The starting design is a helical minibinder of 78 residues, and its target is a plasmid stabilization protein from Colwelliaceae.

Target sequence: MKFLIEENAKIDIKLAISWLSKKIPPDKAKKRVIEIINDVKNQLIVHPNSGTKCQFDFADKYREIIKNDYRTIYKIDKVNNEITIILFCHTRMNFQTLLSQSNIYNKSNS

Starting binder sequence: QNFYDLIRGKSLEELDEILEKAGISFLTFFRAFNQAILRSEDGNLDNISDEEFLKIMEEQSKTSPEAKKIYEFLKAAQ

Computed backbone of the complex, before any changes:
């Protein structure tokens, strides 16, 4: 099973590290995010279907897995035996909040 | 009117339809929204003002065709 990361997902990962580096030491931020990616890789290589249906995937192309406060969205190519990461984000980045939205519009009131 | 007013009270499926008419996949929009939050001055993970989102997408549009589509979509929602 090959494990691939799409270019746009690499940008997601870099931005996650950059964001976290504002909150904790940069070497720890990088280590934490890279460890999450490695944990995702190790699970999905063995259990590619262990994620759940991606909640905004209307064509049933994508699955998601949550580890340590981060959501990874991926697809499986069974013909080529490949897993590709297509998006990586913190679980607080939540479209449910966006769509219910009087509170996002101008400010949070949590 | 702004983008948040356009989508207020809509389902995920309704938002997908709006974006599809603009030639934007839902996943592309979701990624751009998340990346803009991470680039924002405020540093808040769960919101971004319409004005700051538009500003960030304008800057990214200089180097990204996907960001340019989203910038034009957000401008049209103004």
């Amino acid at each position: 099973m090959k494990f691939l990361i799409e270019e746009n997902a690499k940008i997601d990962i870099k931005l996650a590290i950059s964001w976290l580096s504002k909150k904790i030491p940069p070497d720890k931020a990088k280590k934490r995010v890279i460890e999450i990616i490695n944990d995702v890789k190790n699970q999905l290589i063995v259990h590619p279907n262990s994620g759940t249906k991606c909640q905004f995937d209307f064509a049933d192309k994508y699955r998601e897995i949550i580890k340590n406060d981060y959501r990874t969205i991926y697809k499986i190519d069974k013909v080529n035996n490949e897993i590709t990461i297509i998006l990586f984000c913190h679980t607080r980045m939540n479209f449910q909040t966006l769509l219910s939205q009087s509170n996002i519009y101008n400010k949070s009131n949590s | 009117q702004n983008f948040y007013d356009l989508i207020r009270g809509k389902s995920l499926e309704e938002l997908d339809e709006i974006l599809e008419k603009a030639g934007i996949s839902f996943l592309t929009f979701f990624r751009a929204f998340n990346q803009a939050i991470l680039r924002s001055e405020d540093g808040n993970l769960d919101n971004i003002s319409d004005e700051e989102f538009l500003k960030i997408m304008e800057e990214q549009s200089k180097t990204s065709p996907e960001a340019k589509k989203i910038y034009e979509f957000l401008k049209a929602a103004q």

The binder's third helix makes most of the contacts. Its F26, L27, F29, F30 and F33 cover a hydrophobic surface that includes target F56, L87, F95 and L98. Farther along, binder R31 pairs with target E6, and binder L38 rests on target L15, W19 and M93. The second helix lies against target F58 and L99, while the loop after the third helix reaches target R92. All structures and binding changes here come from a computational model, and none has been measured.

Each design is built from the best so far, called the reference, and compared with it. Substitutions are always in the binder.

The first design makes R39→F in the third helix, where the arginine lies against target L15. Computed binding goes down sharply. The phenylalanine still touches that leucine, but binder Q35 loses its hydrogen bond to target D12, and binder R31 switches its salt bridge from target E6 to D12. The rigid ring may disturb the neighboring polar contacts.

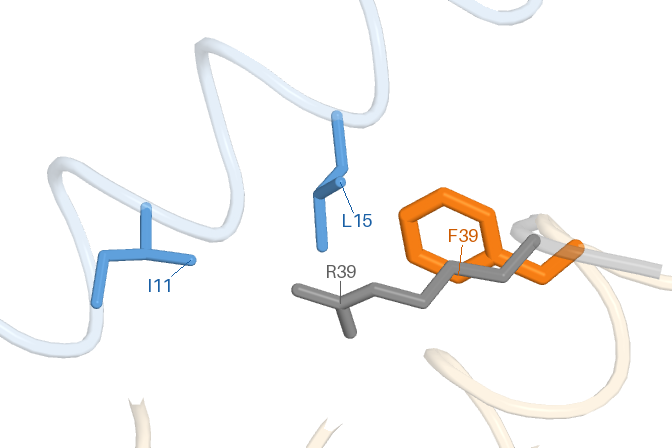
R39→F beside target I11 and L15, with the old side chain gray, the new one orange and target residues blue. Throughout, dashed lines are the polar contacts of just the one model drawn; a bond that most other predictions lack is treated as absent in the text.

F26→L changes a residue of the same helix that rests on target F56 and F95. The calculation favors it, and it becomes the reference. Leucine keeps both partners, so a smaller hydrophobic side chain may simply fit more easily between the target's rings.

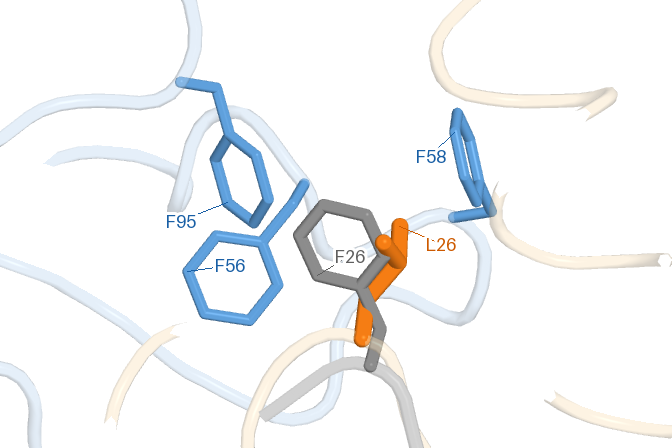
F26→L with target F56, F58 and F95.

L26→M/F33→I alters that leucine, on target F56 and F95, along with a phenylalanine on target L98. Predicted affinity is much lower. The isoleucine touches target M93 and L98, but the methionine gives up F95, and binder F30 loses target L87 and C89. Packing in the middle of the interface seems to suffer, though either substitution could be responsible.

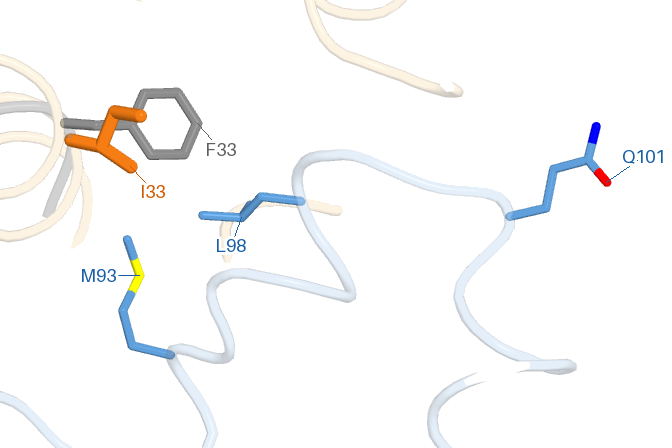
F33→I with target M93, L98 and Q101.

E66→L replaces a glutamate in the fifth helix that only grazes target N8. This is computed to be strongly unfavorable. The leucine finds no lasting partner, and the contacts do little to explain so large an effect. A hydrophobic side chain may be poorly suited to this edge of the interface.

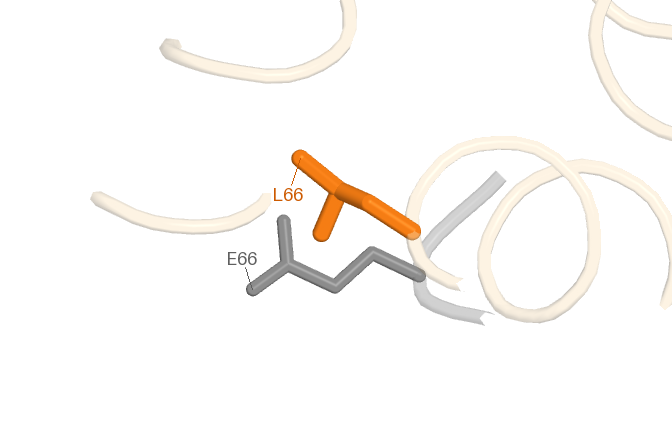
E66→L, with the old binder laid onto the new pose and no target residue near enough to draw.

In D5→E/Q35→R, the aspartate of the first helix has no regular target contact, while the glutamine hydrogen-bonds to target D12 and touches target L15. Computed binding goes down. Yet the arginine forms a salt bridge with D12, hydrogen-bonds to target N8 and lies along target I11 and L15. Binder R31 also pairs with D12, so the arginines may compete, although the effect of E5 cannot be separated out.

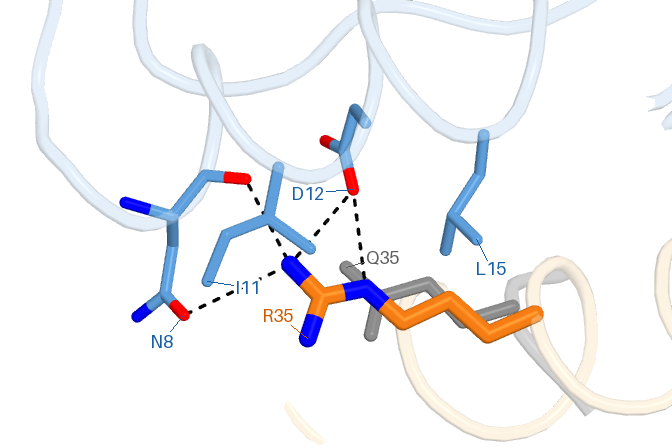
Q35→R with target N8, I11, D12 and L15.

L26→V/F30→T/R39→W/S49→W involves the leucine on target F56 and F95, the phenylalanine on target L87, C89 and M93 through F95, the arginine on target L15, and a loop serine away from the interface. The combination is predicted to be very harmful. The model cannot place this binder with confidence, so its contacts cannot be read. Shrinking central hydrophobic residues is a plausible cause, as is adding bulky tryptophans.

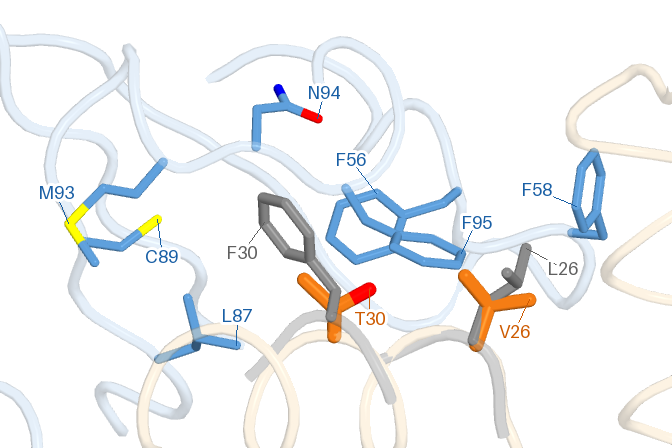
F30→T and L26→V with target F56, F58, L87, C89, M93, N94 and F95.

N44→D adds a negative charge to the loop after the third helix, where the asparagine has no stable target contact. Predicted affinity is higher, and this design is the new reference. The aspartate has no stable contact here either. Longer-range attraction to target R92, which this loop faces, is a possible explanation.

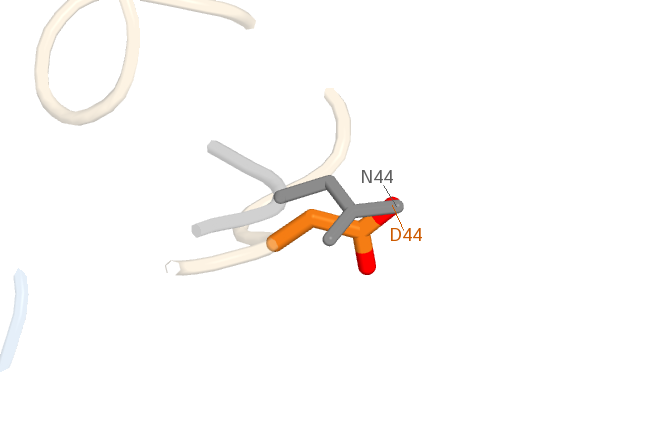
N44→D, with no target residue close enough to be shown.

F33→H puts a more polar ring in place of one that touches target L98 and Q101. It is predicted to be harmless but no improvement, and the reference stands. Histidine keeps the contact with L98, which suggests that a smaller flat ring is sufficient here.

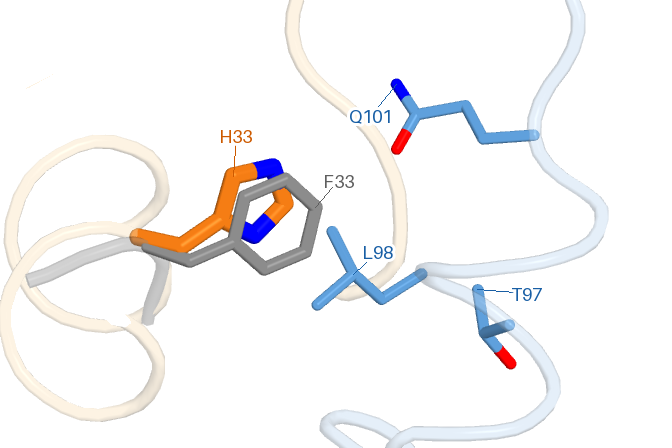
F33→H with target T97, L98 and Q101.

D16→N/F30→Y/F33→H/D42→G combines that histidine with changes to an aspartate on target F58, the central phenylalanine over target L87, C89 and F95, and a loop aspartate clear of the target. Computed binding goes up, and all four substitutions enter the reference. N16 stays on F58, H33 now meets F95, and G42 makes no contact. The tyrosine extends its packing to target F56 and I73, and hydrogen-bonds to target R71 and the backbone of M93. Satisfying polar groups within a hydrophobic site could explain the gain, but this design alone cannot assign the credit.

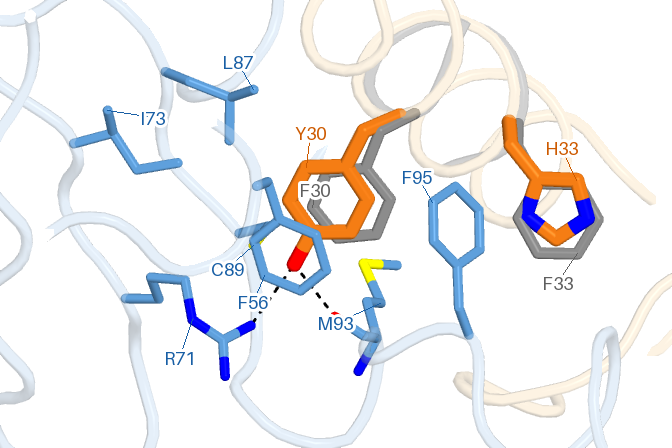
F30→Y and F33→H with target F56, R71, I73, L87, C89, M93 and F95.

Next comes S11→Y/L12→Y/S40→D/G43→W. The leucine, in the second helix, sits among target F56, F58, F95 and L99. The others are loop residues in glancing contact: S11 with target L99, S40 with target K22, and G43 with target W19 and K23. The calculation strongly disfavors this set. Y11 packs against target L99 and Y105, and Y12 adds target Q55, while D40 and W43 contribute little contact. Binder Y4 and I7 lose their hold on target L98, and I7 on L99, so the new bulk may displace the first helix.

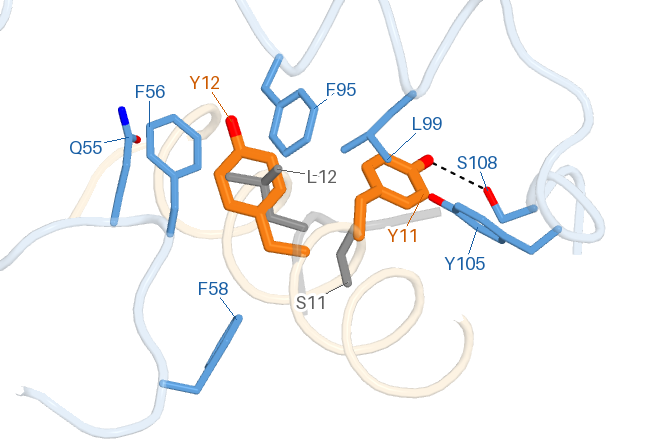
L12→Y and S11→Y with target Q55, F56, F58, F95, L99, Y105 and S108.

G43→V changes only the loop glycine near target W19 and K23. Predicted affinity is about the same, and the glycine stays. Valine also just brushes those residues, so there appears to be room for a small side chain but little for it to grip.

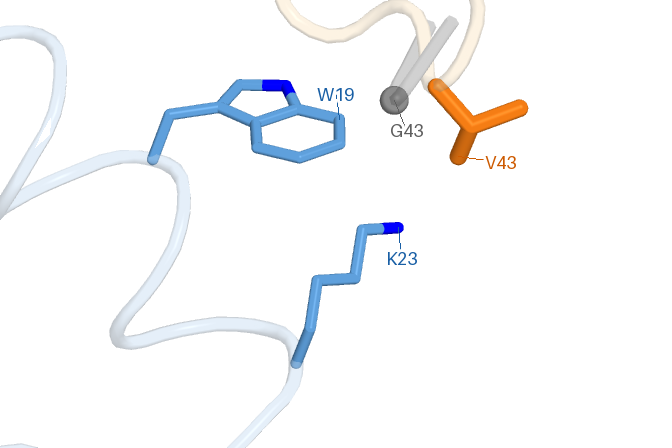
G43→V with target W19 and K23.

Y30→F/Q35→R/D44→N/N47→G changes the tyrosine bonded to target R71 and M93, the glutamine bonded to target D12, and two loop residues. In the current reference, D44 forms a salt bridge with target R92 and N47 touches target T97. The set is computed to be unfavorable. R35 again engages target N8 and D12, but the tyrosine's hydrogen bonds, the D44 salt bridge and the packing of position 47 on T97 disappear. Any of these losses could contribute.

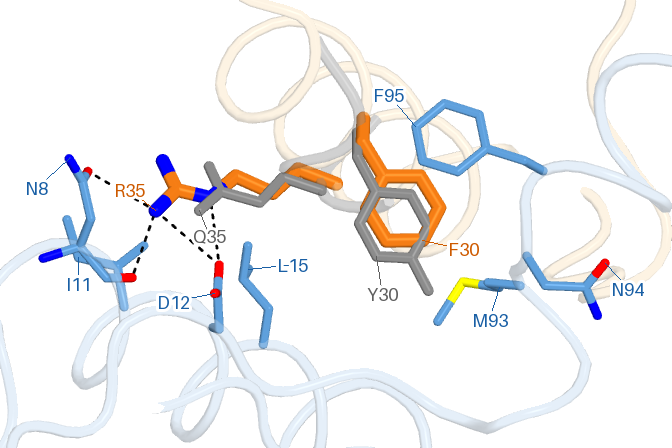
Y30→F and Q35→R with target N8, I11, D12, L15, M93, N94 and F95.

N47→L replaces the loop asparagine on target T97 with a hydrophobic residue. Computed binding holds roughly level, and the reference is unchanged. The leucine only skims target Q101 and I104, while binder D46 takes up packing on T97, perhaps compensating.

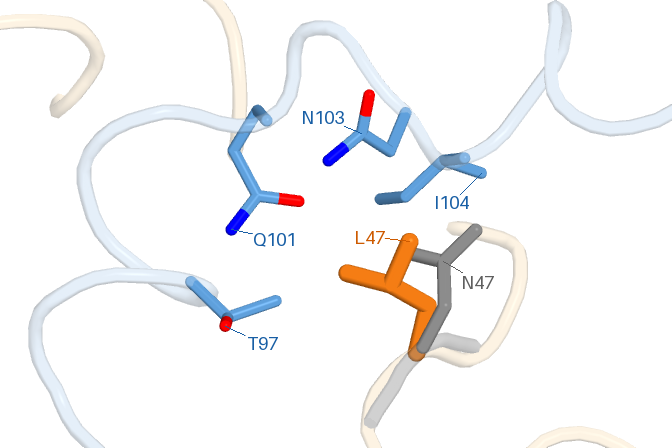
N47→L with target T97, Q101, N103 and I104.

E13→F places a ring in the second helix, where the glutamate lies against target F58. The calculation is essentially indifferent, so the glutamate is retained. The phenylalanine does meet F58, but binder L12 loses target F95 and binder Y30 loses target I73. Any benefit from pairing the rings may be offset by looser packing elsewhere.

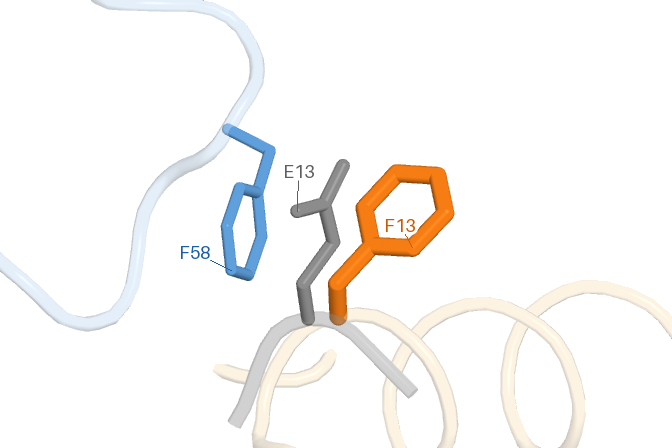
E13→F with target F58.

D50→F/S61→G changes two residues of the fourth helix, neither in steady contact with the target. The pair is predicted to be helpful and joins the reference. Neither new residue engages the target, so the contacts offer no explanation. An indirect effect on the binder's shape or charge is possible, and it could come from either substitution.

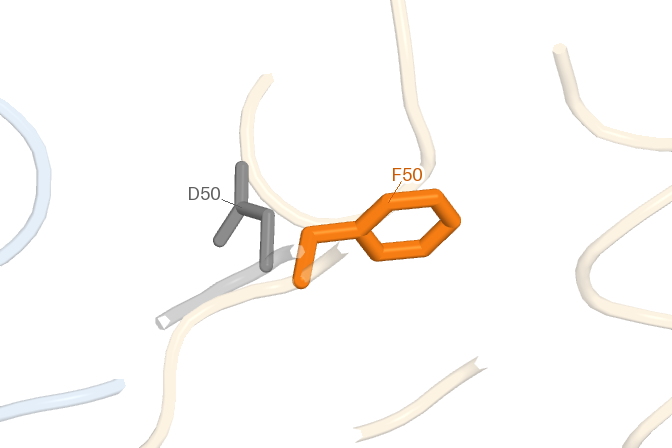
D50→F, with no target residue within drawing range.

Y30→F on its own removes just the hydroxyl from the ring that hydrogen-bonds to target R71 and the M93 backbone. Predicted affinity is lower, so the tyrosine remains. Phenylalanine keeps much of the packing but loses the hydrogen bonds and the contacts with target I73 and F95. This isolates a contribution from the tyrosine, most likely through the polar anchoring its hydroxyl provides.

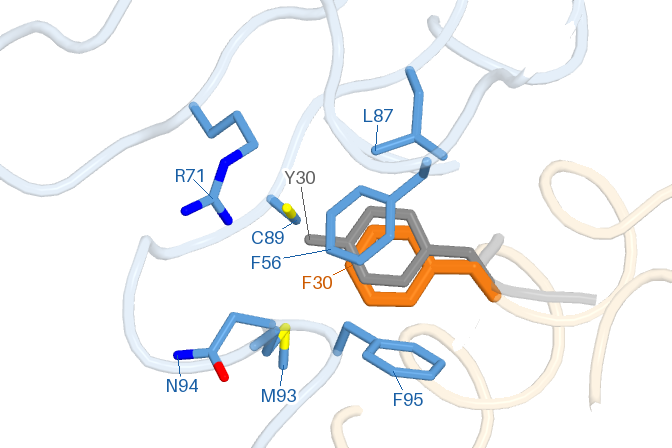
Y30→F with target F56, R71, L87, C89, M93, N94 and F95.

E66→K reverses the charge of the glutamate at the fringe of target N8. Computed binding hardly moves, and the reference keeps E66. The lysine has no lasting target contact. Since leucine is strongly disfavored here and either charge is tolerated, the position seems to need a hydrophilic side chain more than a particular partner.

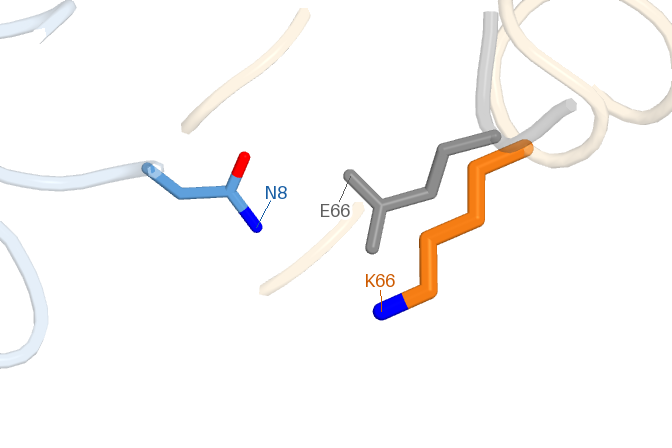
E66→K with target N8.

F29→S/E66→L pairs the leucine at that same fringe position with a change to a third-helix phenylalanine resting on target F95. The calculation disfavors it by a wide margin. Serine scarcely reaches F95, L66 again has no partner, and binder Y30 loses target I73. Lost hydrophobic packing may matter, but E66→L is already very unfavorable alone, so the cost of the serine is unknown.

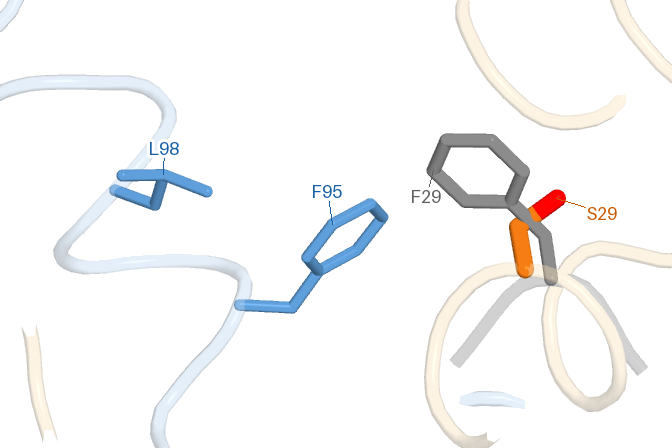
F29→S with target F95 and L98.

The best design overall carries D16→N/F26→L/F30→Y/F33→H/D42→G/N44→D/D50→F/S61→G. Its predicted affinity is much higher than that of the start, and its interface is modelled with confidence.

Final binder sequence: QNFYDLIRGKSLEELNEILEKAGISLLTFYRAHNQAILRSEGGDLDNISFEEFLKIMEEQGKTSPEAKKIYEFLKAAQ

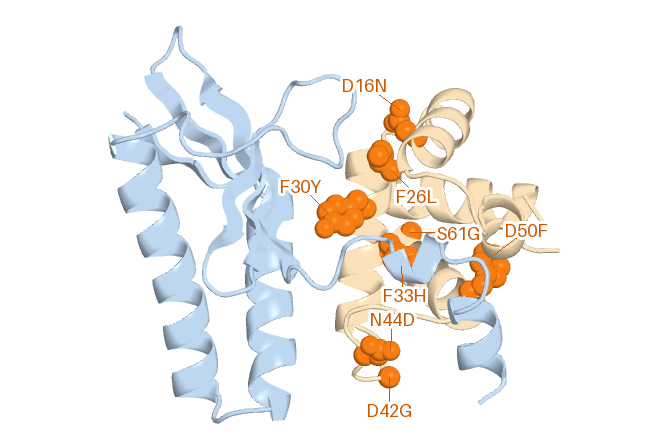
The final complex, with the target pale blue, the binder pale orange and the side chains that differ from the start as orange spheres.

For this target, the predictions favor well-fitted hydrophobic packing secured by polar contacts. The clearest preference is for tyrosine at binder position 30, with its ring on target F56, L87, C89 and F95 and hydrogen bonds to target R71 and the M93 backbone. Leucine is preferred to phenylalanine at position 26, and either phenylalanine or histidine serves at 33. Binder L12, L27, F29 and L38 complete the hydrophobic surface, although their individual contributions are untested.

Around this center, the favored design keeps binder R31 paired with target E6, Q35 bonded to target D12, and R39 along target L15. It also presents an acidic loop, with D44 and D46, to target R92. Binder positions 13, 43 and 47 tolerate the single hydrophobic substitutions tried without a predicted gain.

The predictions argue against phenylalanine at 39, leucine at 66 and removal of the hydroxyl at 30. With less certainty, because these changes appear only in combinations, they also discourage arginine at 35, bulky rings at 11 and 12, and small polar residues at 29 and 30.